# Side-chain replacements in a nanobody against a head-tail adaptor protein

The site studied here, on a head-tail adaptor protein from Caulobacteraceae, combines exposed strand backbone, charged side chains and a nonpolar patch beside a helix. A binder must cover the nonpolar surface while giving partners to the polar groups it shields from water. All structures and effects on binding are computed, not measured.

Target sequence: MTSARDLRELVTFEARREDANGDPLGPFEPVMDVWAKLVWLRGSETAVQQRLEGRQPVAIVVRSNRAARLITAAWRAVLTNDDDQVLNITSVSPARDRGFIEILAVMGGATG

Starting nanobody: EVQLVESGGGLVQAGGSLRLSCVASGIISDDESLAWYRQPPGNERDWVATINSGSTYYADSVKGRFTVSRDNAKNTLYLQMNSLEPEDTATYYCWDLDRRIWGQGTLVTVSS

Modelled complex:
Amino acid sequence: MTSARDLRELVTFEARREDANGDPLGPFEPVMDVWAKLVWLRGSETAVQQRLEGRQPVAIVVRSNRAARLITAAWRAVLTNDDDQVLNITSVSPARDRGFIEILAVMGGATG
Amino acid sequence: EVQLVESGGGLVQAGGSLRLSCVASGIISDDESLAWYRQPPGNERDWVATINSGSTYYADSVKGRFTVSRDNAKNTLYLQMNSLEPEDTATYYCWDLDRRIWGQGTLVTVSS
Repeated sequence: MTSARDLRELVTFEARREDANGDPLGPFEPVMDVWAKLVWLRGSETAVQQRLEGRQPVAIVVRSNRAARLITAAWRAVLTNDDDQVLNITSVSPARDRGFIEILAVMGGATG
Repeated sequence: EVQLVESGGGLVQAGGSLRLSCVASGIISDDESLAWYRQPPGNERDWVATINSGSTYYADSVKGRFTVSRDNAKNTLYLQMNSLEPEDTATYYCWDLDRRIWGQGTLVTVSS
């Protein structure tokens, strides 16, 4: 059960500008900082395969406030308090606990 | 170092309008993200709106009522607030997401 006191990590969510057709233009730009809980996914068969490929799956849990509904799989997250580590978002869904949203993301996949 | 100073807050009746200003003491690049946050009494600071190079983003609660804009010649960020509701009562802060600097805040009180 997730509570507000569990939201201890500050995460910056970034989006890209879009052209008239909805296609991305330019680089990711910061939009908002949100307190979140990070759950590092380690034990599933899928998580093991991703780690062999240099990828680390993570669940990012945030309050289901009005701002969070703007976040989509086209956005990314940055851990600004952890060397600006980038988390590439793969899905956004309601969390099991009411009032929270679960954002699945992957860190890594390339060298460095 | 750059400092941000908010102004324009005050007491206004529901349905009224206010324009907030945030003046930067130095040059802020157009491609830096500048945001408004607000902290209602007794609550945590919530994201309101962000602007970067003409891209604008709004929390659902203010979309259609608030407009964020900037004047680069004056190093000033604006928040035009229309159709104000008592729930908009808060201290409003400007925030530079790239430099991670806050202003001191300006109080907006909306009476019924």

Numbering is sequential along each chain and follows no antibody scheme. Every replacement is in the binder, and each trial is compared with the working design, the best found up to that point.

## 1. p.Ser33Arg + p.Tyr58Trp

Ser33, in CDR1, rests against target Pro30 and hydrogen-bonds to its backbone, while Tyr58, in CDR2, grazes target Leu70. Predicted affinity is lower, and the starting design stays. The variant has no reliable placement. Arginine may be too long for serine's close backbone contact, but tryptophan could also contribute.

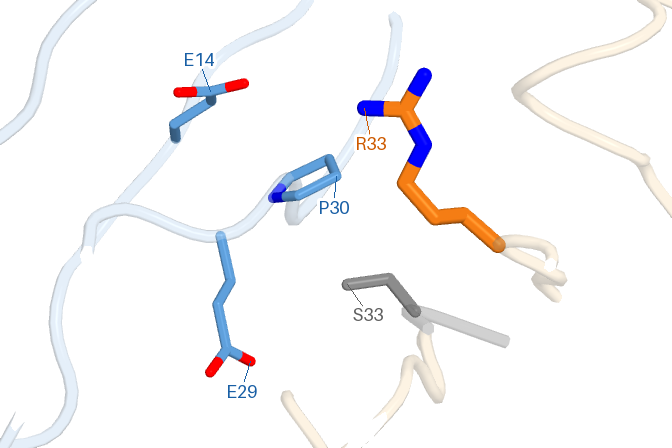
p.Ser33Arg near target Glu14, Glu29 and Pro30, with the old side chain gray, the new one orange and target residues blue. In every panel, a dashed line is a polar contact in that particular model; a bond that most other predictions lack is treated as absent in the text.

## 2. p.Ser53Gly + p.Arg100Asn

Ser53, in CDR2, brushes target Arg17, and Arg100, in CDR3, lies against target Thr80. The pair lowers predicted affinity and is dropped. Its binding geometry is uncertain. Glycine may loosen the loop, and asparagine lacks arginine's reach and charge.

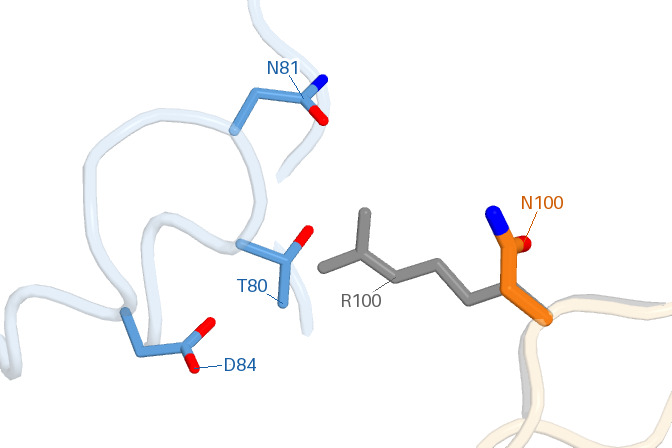
p.Arg100Asn, overlaid on the earlier pose, near target Thr80, Asn81 and Asp84.

## 3. p.Tyr58Leu + p.Arg100Tyr

Tyr58 has only its faint contact with target Leu70, and Arg100 meets target Thr80. Predicted affinity is again lower, leaving the starting design in place. No dependable complex emerges. Losing the charge at position 100 is a possible cause shared with trial 2, though neither trial isolates it.

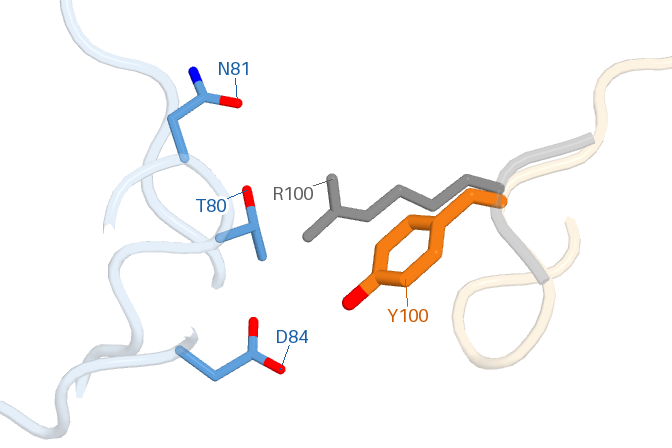
p.Arg100Tyr near target Thr80, Asn81 and Asp84.

## 4. p.Asn52Thr

Asn52, in CDR2, leans against target Glu29 without a hydrogen bond. Predicted affinity is much higher, and the variant becomes the working design.

The binder settles into a different position. Thr52 hydrogen-bonds to target Glu29, as does binder Ser53 through both backbone and side chain, and binder Tyr57 reaches target Trp75. Threonine's short, hydroxyl-bearing side chain probably lets the loop gather its donors around the carboxylate.

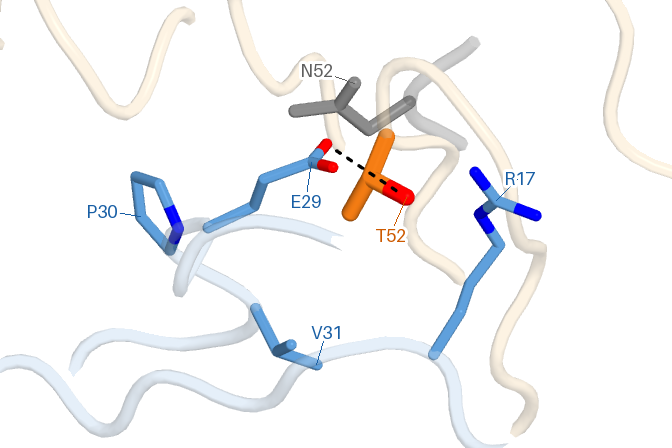
p.Asn52Thr among target Arg17, Glu29, Pro30 and Val31.

## 5. p.Thr50Ile + p.Tyr57Phe

Both residues lie in CDR2. Thr50 contacts target Val31 and hydrogen-bonds to its backbone, while Tyr57 covers target Ala15, Val31 and Trp75. Predicted affinity is far lower, so neither replacement is kept. The variant cannot be placed reliably. Each replacement removes a hydroxyl, and Thr50's bond to the strand makes its loss the likelier cause.

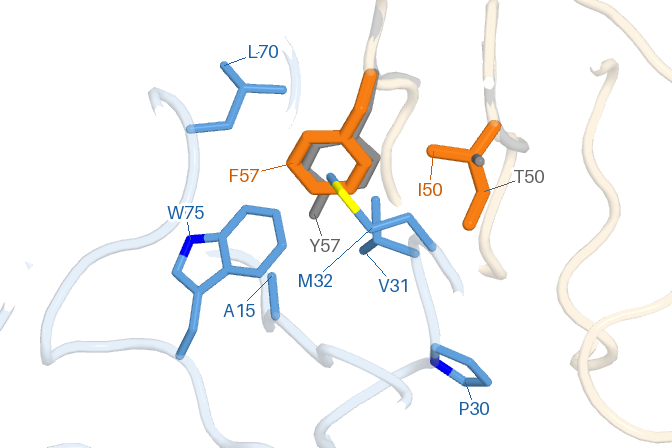
p.Thr50Ile + p.Tyr57Phe, overlaid on the earlier pose, near target Ala15, Val31, Leu70 and Trp75.

## 6. p.Tyr58Phe + p.Arg100Lys

Tyr58 still skims target Leu70. In the working design, Arg100 hydrogen-bonds to target Thr12, forms a salt bridge with target Asp33 and touches target Thr80. This pair gives higher predicted affinity and is carried forward.

Phe58 and Lys100 reproduce the old contacts, which therefore do not explain the gain. Lysine preserves the long, positive side chain that asparagine and tyrosine lack, but neither replacement can be credited alone.

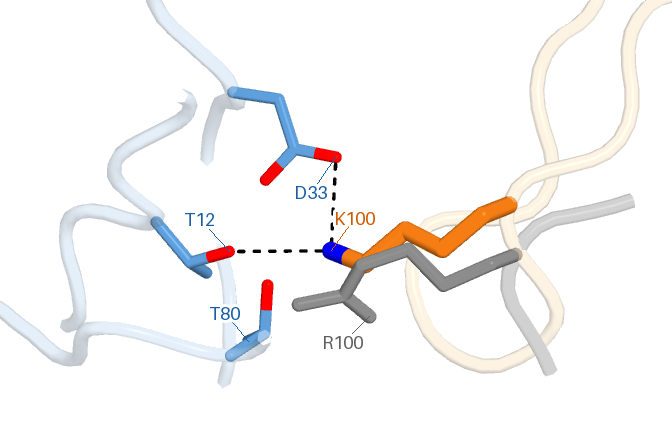
p.Arg100Lys beside target Thr12, Asp33 and Thr80.

## 7. p.Ser29Ile + p.Ala59Ile

Neither Ser29, in CDR1, nor Ala59, in CDR2, touches the target consistently. Predicted affinity is higher, and both replacements join the working design.

Ile59 lies against Arg66 and Ala67 of the target helix, while Ile29 makes no lasting contact. Binder Trp47 regains contact with target Val31, including a backbone hydrogen bond, and binder Asp60 leaves target Arg66. Added nonpolar contact at position 59 is a plausible cause, although an indirect effect of Ile29 remains possible.

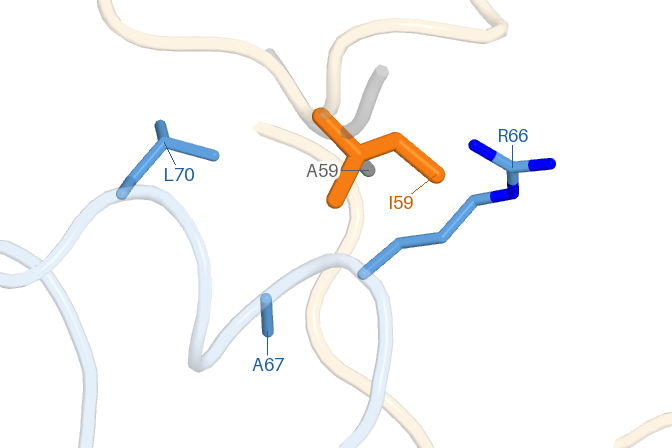
p.Ala59Ile beside target Arg66, Ala67 and Leu70.

## 8. p.Ser55Thr + p.Tyr57Phe

Ser55, in CDR2, only just reaches target Arg17, and Tyr57 sits over target Ala15 and Val31. Predicted affinity is essentially unchanged, and the pair is not adopted.

Thr55 meets target Arg17 more fully, Phe57 adds target Leu70 and Trp75, and binder Asp60 forms a salt bridge with target Arg66. The tyrosine hydroxyl seems dispensable, which further implicates Ile50 in trial 5.

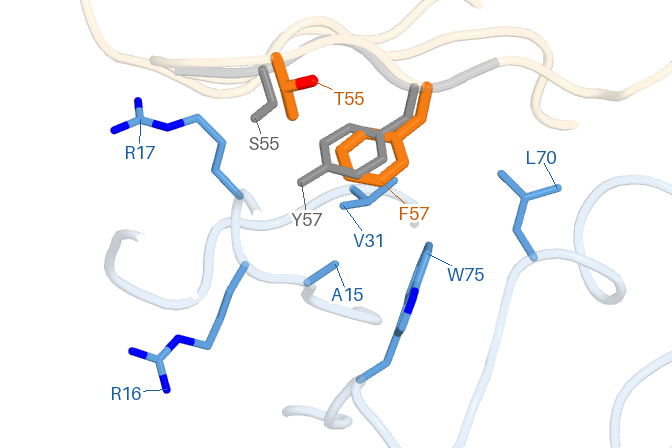
p.Ser55Thr + p.Tyr57Phe near target Ala15, Arg17, Val31, Leu70 and Trp75.

## 9. p.Ser53Ala

Ser53 hydrogen-bonds to target Glu29 through its backbone and its hydroxyl. With alanine, predicted affinity is about the same, so serine stays.

Ala53 keeps the backbone bond, binder Gly54 adds another to the same glutamate, and binder Asp60 pairs with target Arg66. Backbone donors apparently can make up for this hydroxyl.

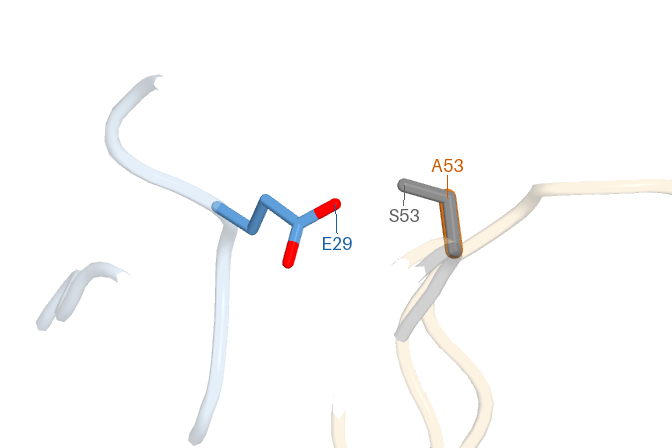
p.Ser53Ala beside target Glu29.

## 10. p.Thr52Ile + p.Ser53Gly

Thr52 and Ser53 both hydrogen-bond to target Glu29. Replacing them gives much lower predicted affinity, and the working design stands.

Ile52 touches target Glu29 and Pro30 without bonding, and Gly53 has no stable contact. Binder Ser33 loses target Pro30, and binder Tyr57 loses target Ala15. Since position 53 tolerates alanine, the likely causes are the missing Thr52 hydroxyl, glycine's flexibility or both.

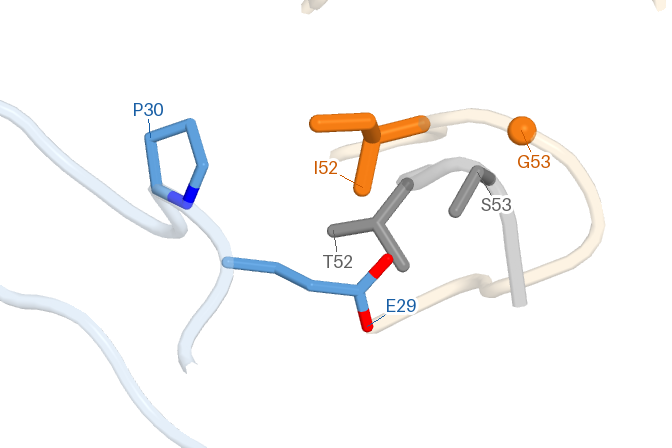
p.Thr52Ile + p.Ser53Gly near target Glu29 and Pro30.

## 11. p.Thr50Phe + p.Leu97Arg

Thr50 bonds to the backbone of target Val31, and Leu97, in CDR3, spans the target strand from Pro30 to Asp33. Predicted affinity is far lower, and both are discarded. No trustworthy arrangement is found. Phenylalanine may crowd the strand, while arginine would bring charge onto a largely nonpolar surface, and either could suffice.

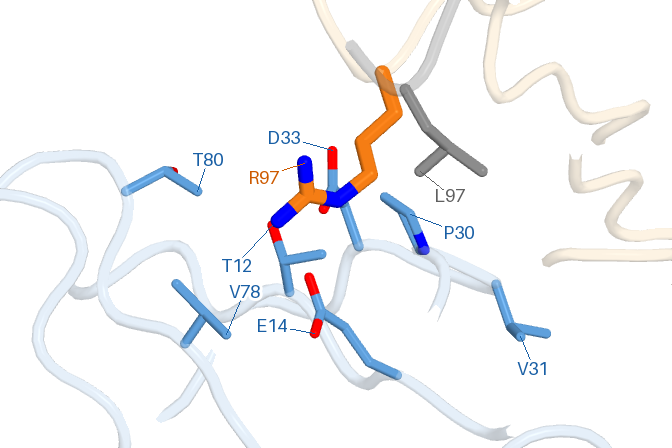
p.Leu97Arg, overlaid on the earlier pose, near target Glu14, Pro30, Val31 and Asp33.

## 12. p.Thr50Met + p.Asp98Asn

Thr50 has the same hold on target Val31, while Asp98, in CDR3, is at the fringe of target Pro30. The result is lower predicted affinity, so the pair is set aside.

Met50 still touches target Val31 but loses the hydrogen bond, the probable cost, and Asn98 remains peripheral. A flexible, uncharged chain may fit here more easily than isoleucine or phenylalanine.

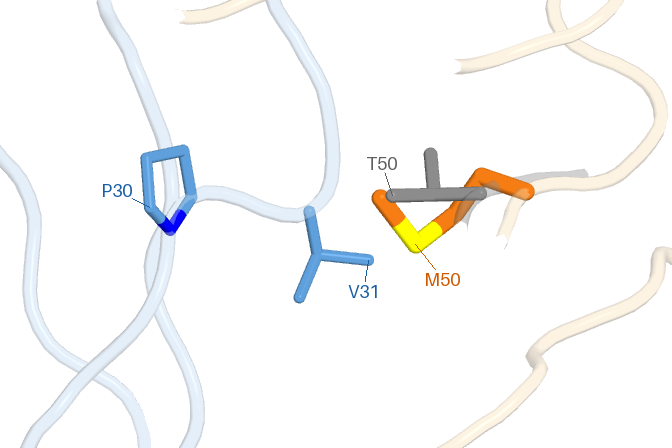
p.Thr50Met beside target Pro30 and Val31.

## 13. p.Thr52Lys

Thr52 sits against target Glu29 and donates a hydrogen bond to it. Predicted affinity is lower with lysine, and threonine is retained.

Lys52 touches the glutamate but forms no salt bridge. Binder Ser53 loses its bonds to target Glu29, and binder Ser33 its bond to target Pro30. New hydrogen bonds, from binder Ser55 and Tyr57 to target Glu29 and from binder Asp46 to target Asn65, evidently fall short. Fit appears to matter more than complementary charge.

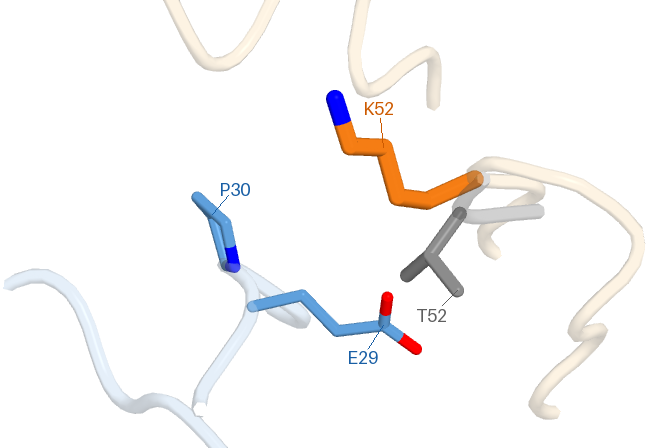
p.Thr52Lys beside target Glu29 and Pro30.

## 14. p.Tyr57Trp

Tyr57 rests on target Ala15 and Val31. Tryptophan leaves predicted affinity roughly level and is not taken forward.

The larger ring also reaches target Arg16 and Trp75, but binder Ser33 loses its hydrogen bond to target Pro30. These changes may cancel, and as in trial 8, wider coverage brings no clear benefit.

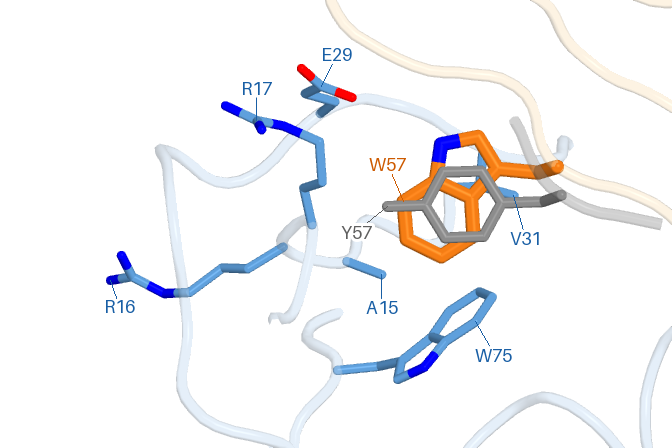
p.Tyr57Trp among target Ala15, Arg16, Val31 and Trp75.

## 15. p.Thr50Lys

Thr50 lies close against target Val31, bonded to its backbone. Predicted affinity is much lower, and the replacement is rejected.

The complex has no well-defined geometry. This single change shows that position 50 is sensitive in its own right. Like the other residues tried here, lysine is larger than threonine and lacks its hydroxyl, and it may also bury an unpaired charge.

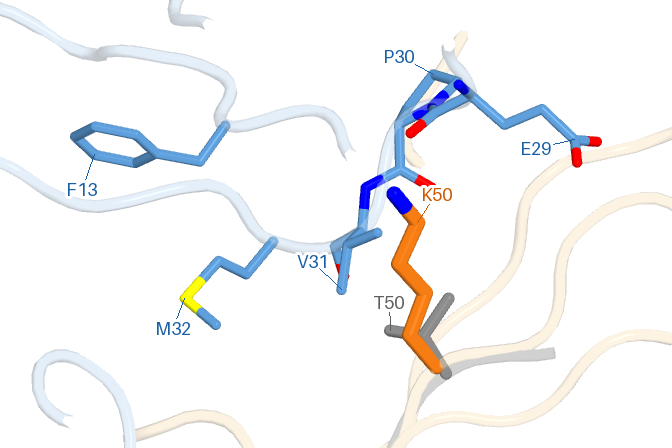
p.Thr50Lys, overlaid on the earlier pose, near target Phe13, Pro30, Val31 and Met32.

## 16. p.Thr52Asp

Thr52 supplies a hydroxyl to the carboxylate of target Glu29. Aspartate gives far lower predicted affinity, so the working design is kept.

The binder moves, and Asp52 finds no consistent partner. Binder Ser53 loses its hydrogen bonds to target Glu29, as does binder Ser33 to target Pro30. Repulsion between the carboxylates probably adds to the loss of the donor.

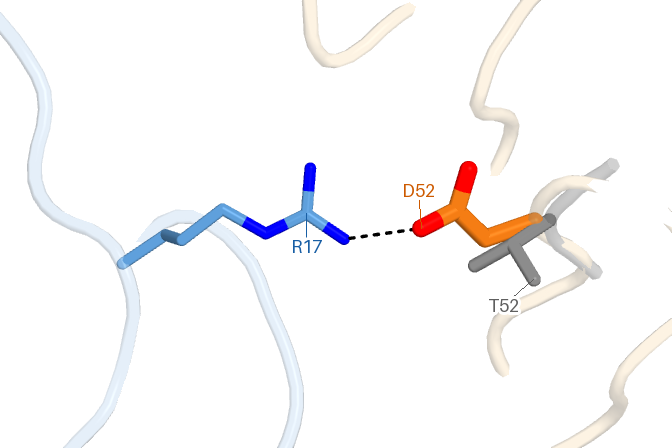
p.Thr52Asp near target Arg17, with the earlier binder overlaid on the new pose.

## The resulting design and what the target favors

The best design is the one from trial 7, carrying p.Ser29Ile + p.Asn52Thr + p.Tyr58Phe + p.Ala59Ile + p.Arg100Lys. Its predicted affinity is much higher than that of the starting nanobody, and its interface is modelled with confidence.

Final nanobody: EVQLVESGGGLVQAGGSLRLSCVASGIIIDDESLAWYRQPPGNERDWVATITSGSTYFIDSVKGRFTVSRDNAKNTLYLQMNSLEPEDTATYYCWDLDRKIWGQGTLVTVSS

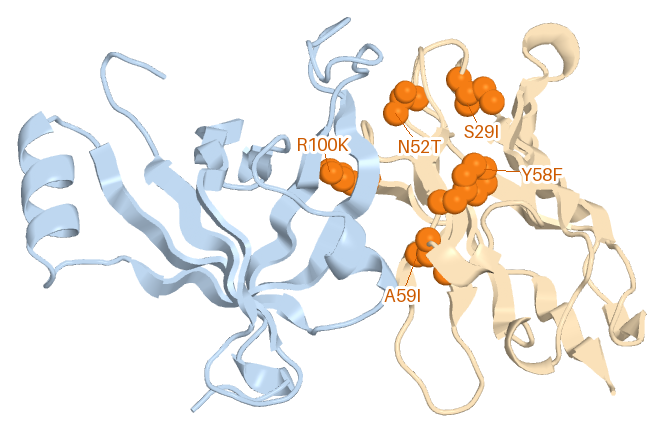
The final complex, with the target pale blue, the binder pale orange and side chains that differ from the start as orange spheres.

The predictions favor a binder that follows the target strand from Glu29 to Asp33. Binder Thr52 and Thr50 matter most clearly, placing small hydroxyl-bearing side chains at target Glu29 and the backbone of target Val31. Binder Ser33 bonds to the same strand and Leu97 covers it, though neither is tested alone. The unvaried binder residues Tyr37, Trp47 and Trp95 add hydrogen bonds along it.

Around this core, the favored design has a long, positive side chain at binder position 100 facing target Asp33, and isoleucine at 59 against the helix, both supported only by paired replacements. Binder position 57 accepts each aromatic ring tried, and 53 accepts serine or alanine. The predictions argue against bulk or charge at 50 and 52, especially an acid facing target Glu29, and against giving up their hydrogen bonds for nonpolar contact.